User: A glutamate on one strand of my target, an SCP domain-containing protein from Deinococcus, is modelled hydrogen bonding to both side chain and backbone in a nanobody's CDR2.

The target: MTPTRVRLPLRPLVTGLLAAALGSAALAGGGTAPLNTAPQTTAPFGCRPGYVRPDFRALTAQLTQARALWARQRPASYTYDVNQIAAPVLFPGTRVTVSGGRVTRTTLAPGQEGTVNPALSARTMDARFNEMAATLKAQAKAPCPIVRQSFDPAYGYPTRFASGLGDEGIMDGFGEWTISNFTVN

The starting nanobody: QVQLQESGGGLVQPGGSLRLSCAASGFTISDYHMSWVRQAPGEGREWVSYISWSLGMTYYADSVKGRFTIARDNVKNTLYLLMDSLKSDDTAVYYCARLTNKGVRIFEESAVDVWGQGTQVTVSS

Here is the predicted structure of the unmutated complex.
Amino acid sequence: MTPTRVRLPLRPLVTGLLAAALGSAALAGGGTAPLNTAPQTTAPFGCRPGYVRPDFRALTAQLTQARALWARQRPASYTYDVNQIAAPVLFPGTRVTVSGGRVTRTTLAPGQEGTVNPALSARTMDARFNEMAATLKAQAKAPCPIVRQSFDPAYGYPTRFASGLGDEGIMDGFGEWTISNFTVN
Amino acid sequence: QVQLQESGGGLVQPGGSLRLSCAASGFTISDYHMSWVRQAPGEGREWVSYISWSLGMTYYADSVKGRFTIARDNVKNTLYLLMDSLKSDDTAVYYCARLTNKGVRIFEESAVDVWGQGTQVTVSS
């Protein structure tokens, strides 16, 4: 059986977009109108049919509230796992240890294979909050922003974050991460 | 047992539509990145579409963008590919694929840890 590579569109800009996938205005510029049919109800900038623009005031308020809870509940040392895509790359689940306000260790999460990328994964929760706030600010100016976020109700740390553009099948500027197995040390 | 079972393929005229289904058993589809991959006769496998596990963000190959839609139904544990405006170039066996995170690109066959059996789509002029 001859191994046949799946032919996929690749962009030489992937390196720059990886740095921007989770925190930057580099997500702007990917807007493309949908092909066809019925008028979009909420798409003033040629976004996909059915696109609904996020309420950035509500998102910012949610982030601020969660960050205040984290400030009250934050342990001195904790460990968490992160699963991440910085399109088009699926990174292995990574275990991050934070102590004294610094990342002290990054390793493969249990049962994972591959190579850890600390440039993407080595974050304190405060660093993740900072990057999320910056991303909300940048995305509020984008033509078809997609942003999703969720927070732990007990501690306030972010559990999920995704950012991208709602107009393209190409993966430039898309990123998503989720946090699990949060443990106080 | 972990399984992916495709259905819904068949013969269709150019410009027609089909809905492919991929029933997953032995795991929850919303816990995994999922893709559709196709293989035309005598050719290599071509990635078609992808959906992210947590937030359901979707991507498409340029060749199908605007014509195909990936979707999932978490209640039925089923992945779908809605295909509109079909062309003869869309003739292929279509595979549902579960992906694993190994630091590889989502387009690579090495990202797939479970393949479906495939369903034939034939667009005949």

How do they meet?

Expert: That glutamate is E176, numbering sequentially along each chain rather than by an antibody scheme. CDR2 covers the strands around it, while CDR3 pairs backbone to backbone with the target's loop residues P88 and L90. All structures and binding outcomes here are computed, not measured. Replaced residues are always the binder's, and the partners they touch are the target's. Each step is compared with the template, the best design so far.

User: In CDR2, S52 hydrogen bonds to E176 and S54 rests against T178. Is S52→H with S54→E worth pursuing?

Expert: No, it is predicted to bind far worse, and no reliable pose emerges. Histidine may crowd E176, or the new glutamate may repel it.

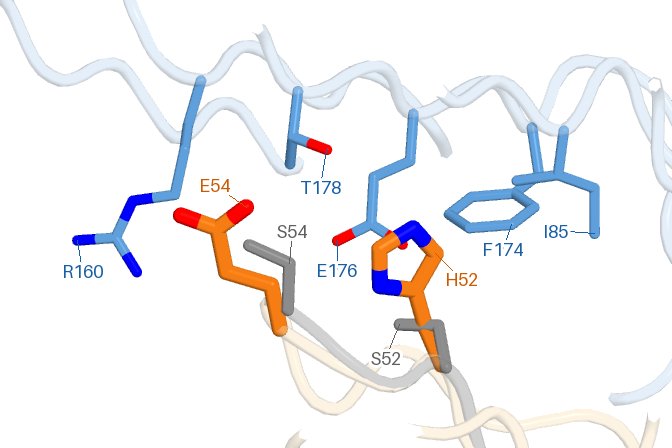
S52→H and S54→E overlaid on the template's pose, with old side chains gray, new ones orange, and target residues including E176 and T178 blue. Each close-up shows one of several predicted models, with close polar atoms joined by dashes; some don't hold up in repeat predictions, and the text doesn't count them.

User: H33 in CDR1 touches L90. How would you sum up H33→K?

Expert: A steep predicted decline. The binder's placement becomes uncertain, perhaps because a flexible, charged lysine is a poor neighbor for leucine.

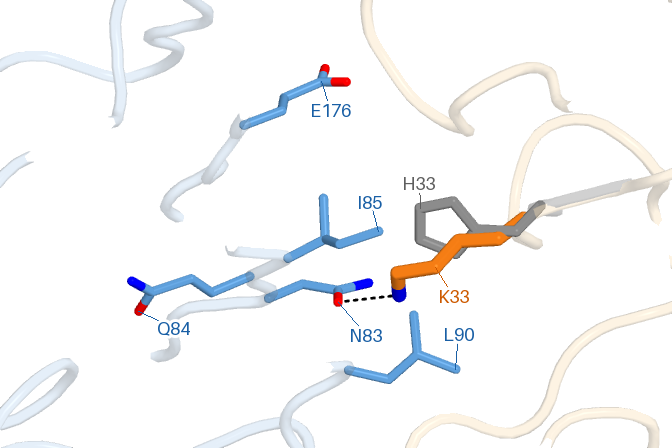
H33→K near target I85, L90 and E176.

User: M57 in CDR2 contacts I146 and F174, and G103 in CDR3 bonds to L90's backbone. What is the net effect of M57→T with G103→F?

Expert: A large loss in predicted binding, without a dependable pose. Threonine may be too short for that hydrophobic patch, though either replacement could be responsible.

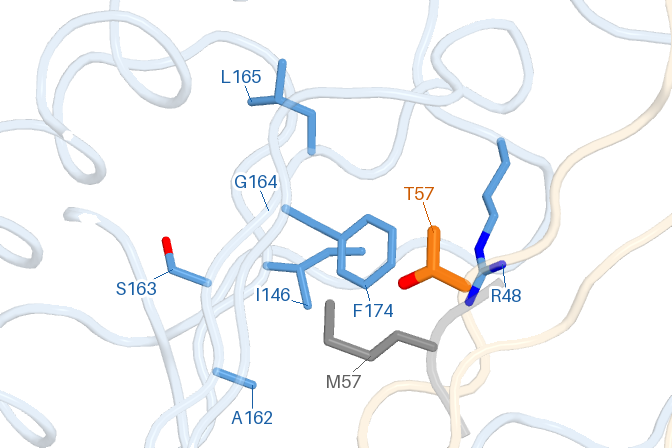
M57→T near target I146 and F174.

User: L55 in CDR2 lies against R148, R160, A162 and E176, which is also S52's partner. Does S52→N with L55→E bind more strongly?

Expert: No, it is expected to be far weaker, and its contacts are unresolved. Despite the nearby arginines, a partly buried carboxylate beside E176 may be costly.

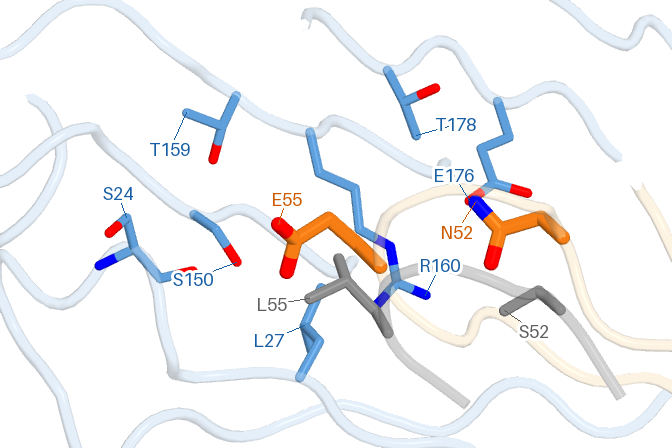
L55→E and S52→N near target R160 and E176.

User: Y50 in CDR2 touches I85, and K102 in CDR3 forms a salt bridge with E113. Is Y50→S with K102→R worth keeping?

Expert: No, predicted binding is worse, with no settled pose. Arginine preserves the charge, so I suspect the loss of tyrosine's ring.

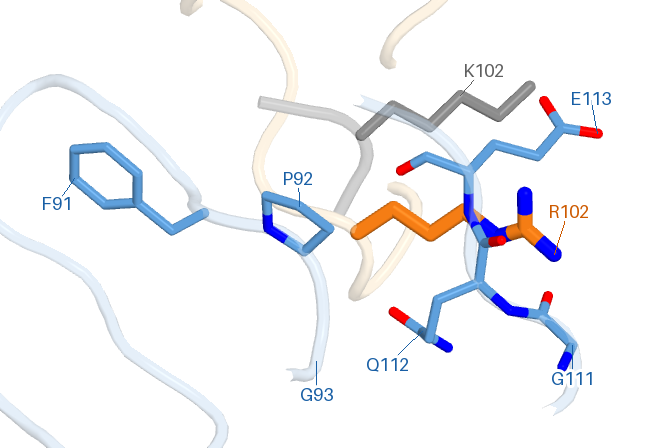
K102→R overlaid on the template's pose, near target Q112 and E113.

User: K102→Q with G103→I alters both the E113 partner and the glycine bonded to L90. Your verdict?

Expert: A large predicted decline. No trustworthy pose explains it, though branched isoleucine might restrict the loop's shape.

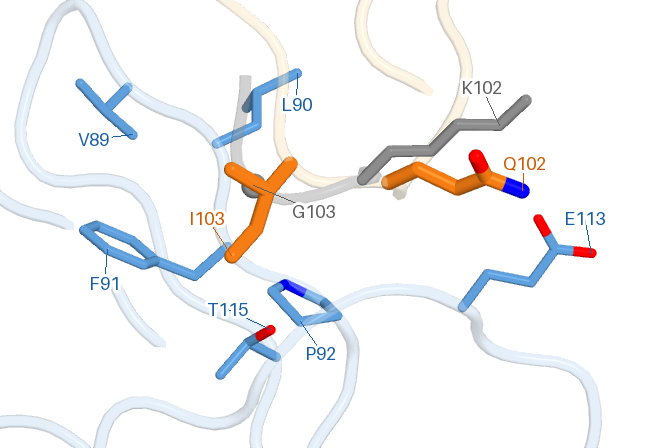
G103→I and K102→Q near target L90, F91 and E113.

User: W53 in CDR2 touches T178, while I106 in CDR3 meets P88 and L90. What is the net result of W53→K with I106→M?

Expert: A loss in computed binding, with the pose in doubt. Flexible methionine may fit the target's loop less snugly, but the lysine could also matter.

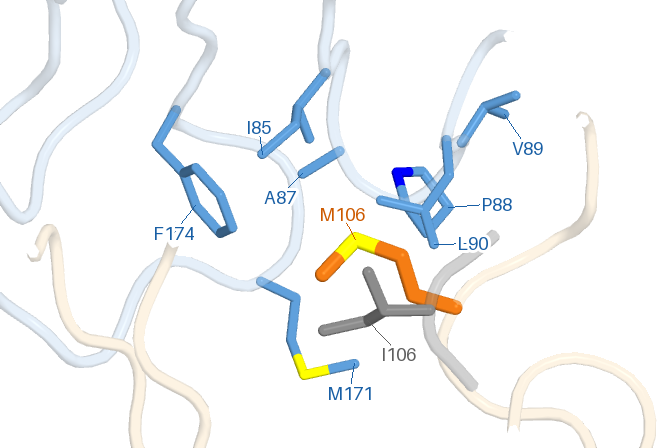
I106→M near target P88 and L90.

User: L55 sits by R148 and R160, and F107 in CDR3 touches L8, P88 and M171. Is L55→F with F107→Y a stronger binder?

Expert: Yes, it is predicted to be stronger and becomes the template. In a shifted pose, F55 keeps leucine's partners and adds Q149 and F161, while Y107 retains only P88. The binder's S54 gains a backbone hydrogen bond to R160. The ring at 55 plausibly covers the strands more fully, although neither replacement is tested alone.

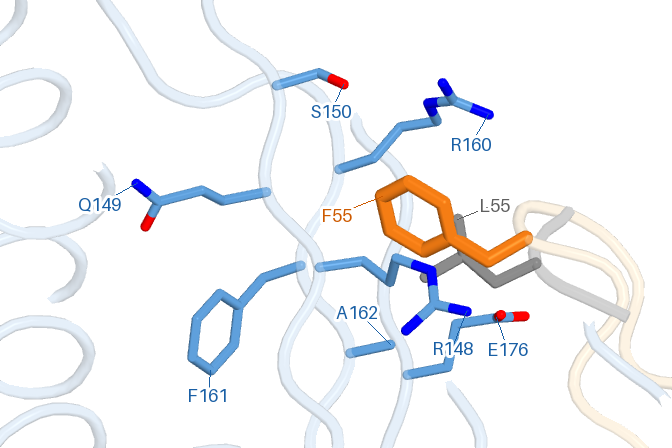
L55→F near target R148, Q149, R160 and F161.

User: S54 now hydrogen bonds with R160, E176 and T178, and L99 in CDR3 touches L90. Is S54→T with L99→D worth pursuing?

Expert: No, modelled binding is far worse, with no clear placement. Aspartate would put charge against a leucine, and threonine's extra methyl might disturb the hydrogen bonds.

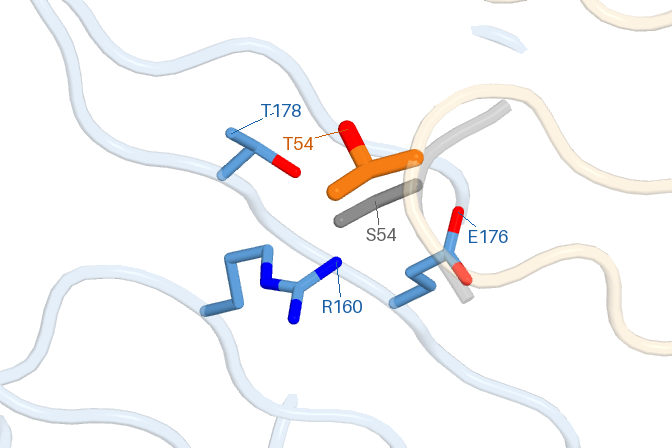
S54→T overlaid on the template's pose, near target R160, E176 and T178.

User: I106 bonds to P88's backbone and nestles among P88, L90 and M171. In brief, what follows from I106→D?

Expert: A sharp predicted decline. No credible pose remains, probably because this nonpolar patch cannot compensate aspartate for the water it loses.

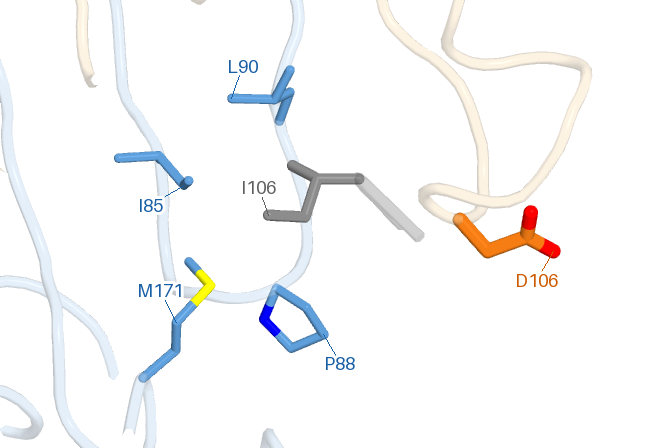
I106→D overlaid on the template's pose, near target P88, L90 and M171.

User: F55 spans the strands bearing R148, R160 and E176. What is the net effect of F55→Q?

Expert: A loss in predicted binding. The pose moves, and glutamine adds a backbone hydrogen bond to R148 but gives up Q149 and F161. Broad packing seems worth more here than another polar contact.

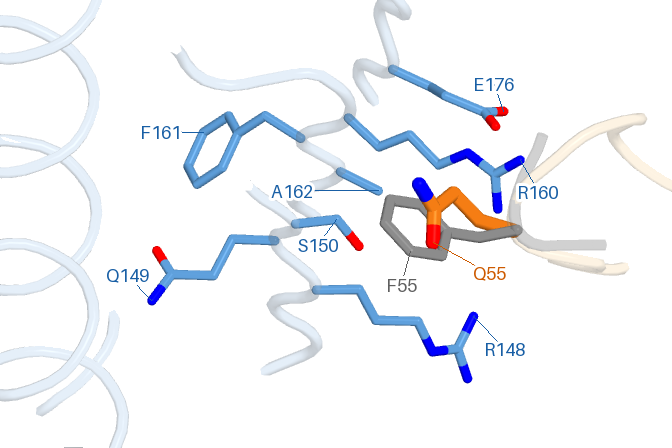
F55→Q near target R148, R160 and E176.

User: G103 still bonds to L90's backbone. Does G103→E make a stronger binder?

Expert: Yes, it is computed to be stronger and is carried forward. As the pose adjusts, E103 loses that bond and leans on F91, which the binder's N101 releases. Glutamate's methylenes may cover the ring while its charge stays solvated, though the contacts do not fully explain the gain.

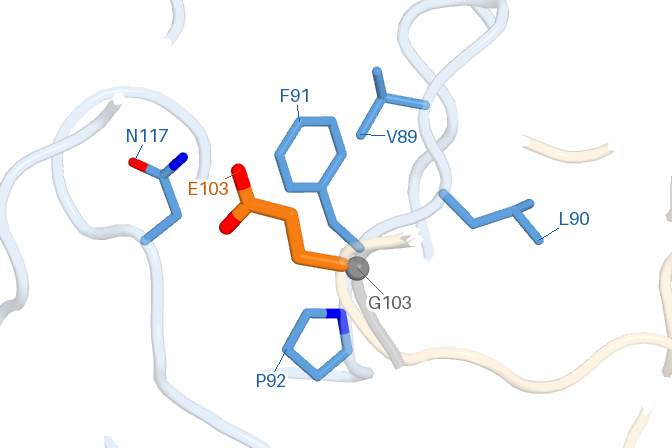
G103→E near target L90 and F91.

User: S54 bonds with R160, E176 and T178, while Y59 in CDR2 touches I170, M171 and F174. Is S54→K with Y59→F worth keeping?

Expert: No, it is predicted to bind worse. F59 keeps tyrosine's partners in a shifted pose, but K54 merely rests on T178. Losing serine's hydrogen bonds is the likelier cause.

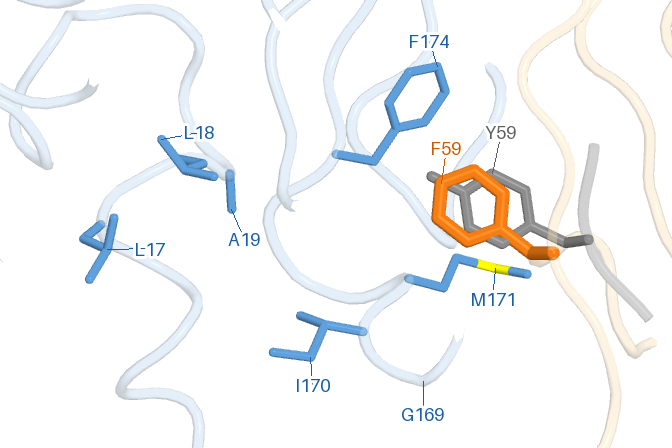
Y59→F near target I170, M171 and F174.

User: W53 now touches N83 and makes a backbone hydrogen bond to E176, and Y59 lies against I170, M171 and F174. Your verdict on W53→M with Y59→Q?

Expert: A predicted improvement, making this the template. M53 contacts N83 and T178, and Q59 hydrogen bonds to M171's backbone. The pose shifts, and the binder's K102 loses its salt bridge to E113, suggesting that bridge is dispensable. Either methionine's adaptable shape or glutamine's new bond could supply the gain.

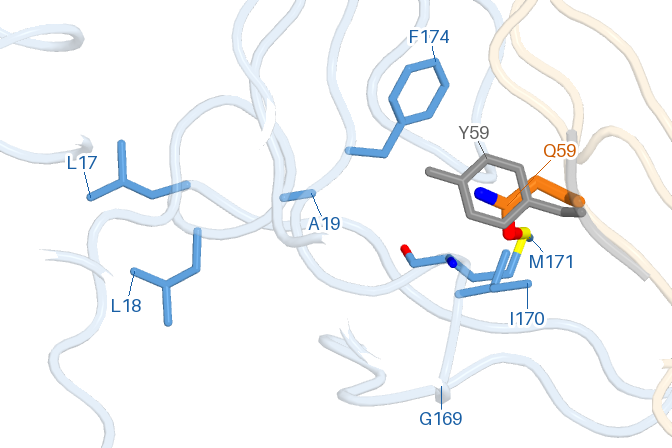
Y59→Q near target I170, M171 and F174.

User: H33 now contacts both I85 and L90. What is the net effect of H33→N?

Expert: A large loss in expected binding. N33 only grazes L90, and as the binder moves, its S54 loses a backbone bond to E176. Since lysine also fares badly, histidine's flat ring probably provides the fit.

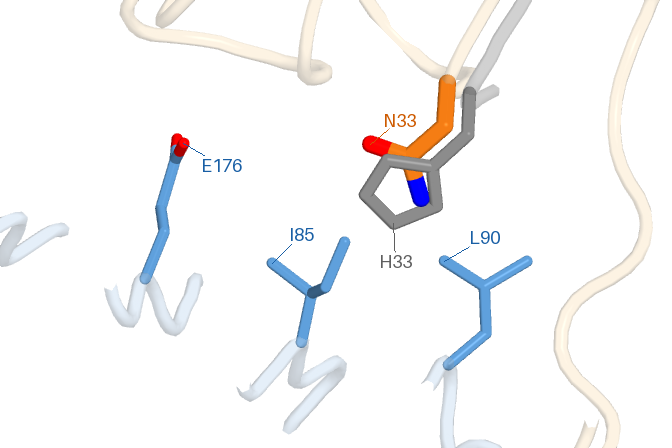
H33→N near target I85, L90 and E176.

User: F55 covers the strands around R148 and R160, and Y107 touches P12 and P88. Is F55→L with Y107→V stronger?

Expert: No, it is predicted to be far weaker. In the altered pose, L55 loses Q149 but keeps its other partners and gains G29 and G30. V107 leaves both prolines and just brushes M171. Aromatic rings stack well on proline, so losing tyrosine may matter more, though the pair cannot settle that.

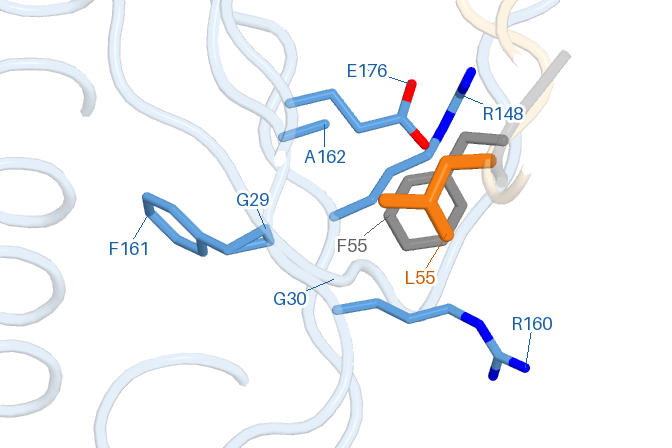
F55→L near target R148, R160 and F161.

User: Which design comes out best, and what does this target want?

Expert: The best carries W53→M, L55→F, Y59→Q, G103→E and F107→Y. It is predicted to bind far better than the start, with a confidently modelled interface.

Its sequence: QVQLQESGGGLVQPGGSLRLSCAASGFTISDYHMSWVRQAPGEGREWVSYISMSFGMTQYADSVKGRFTIARDNVKNTLYLLMDSLKSDDTAVYYCARLTNKEVRIYEESAVDVWGQGTQVTVSS

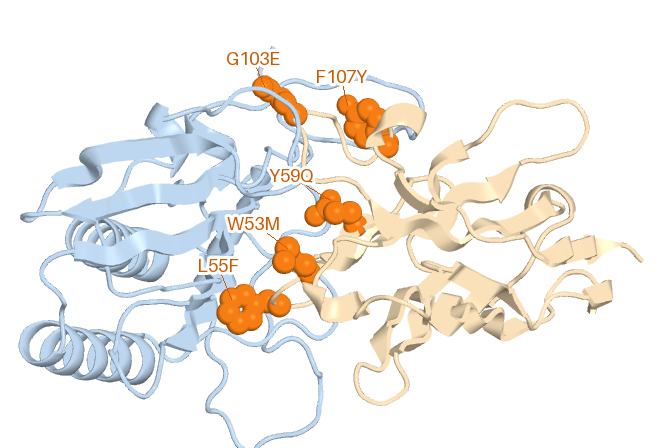
The final complex, with the target pale blue, the binder pale orange, and side chains that differ from the start as orange spheres.

Against the target's strands, the predictions favor small hydrogen-bonding serines at binder positions 52 and 54 near E176, an aromatic ring at 55 beside R148 and R160, and hydrophobic cover from Y50 and M57 over I85, I146 and F174.

Along the target's P88 to F91 loop, they favor backbone pairing through binder V104 and I106, nonpolar side chains at 99 and 106, histidine at 33 and glutamate at 103. The binder's M53, Q59 and Y107 also suit the site, though each is supported only by paired replacements.

They disfavor aspartate at 106, lysine or asparagine at 33, and glutamine at 55. Less certainly, they argue against enlarging the serines, shrinking 50, 57 or 107, and putting an acid at 55 or 99.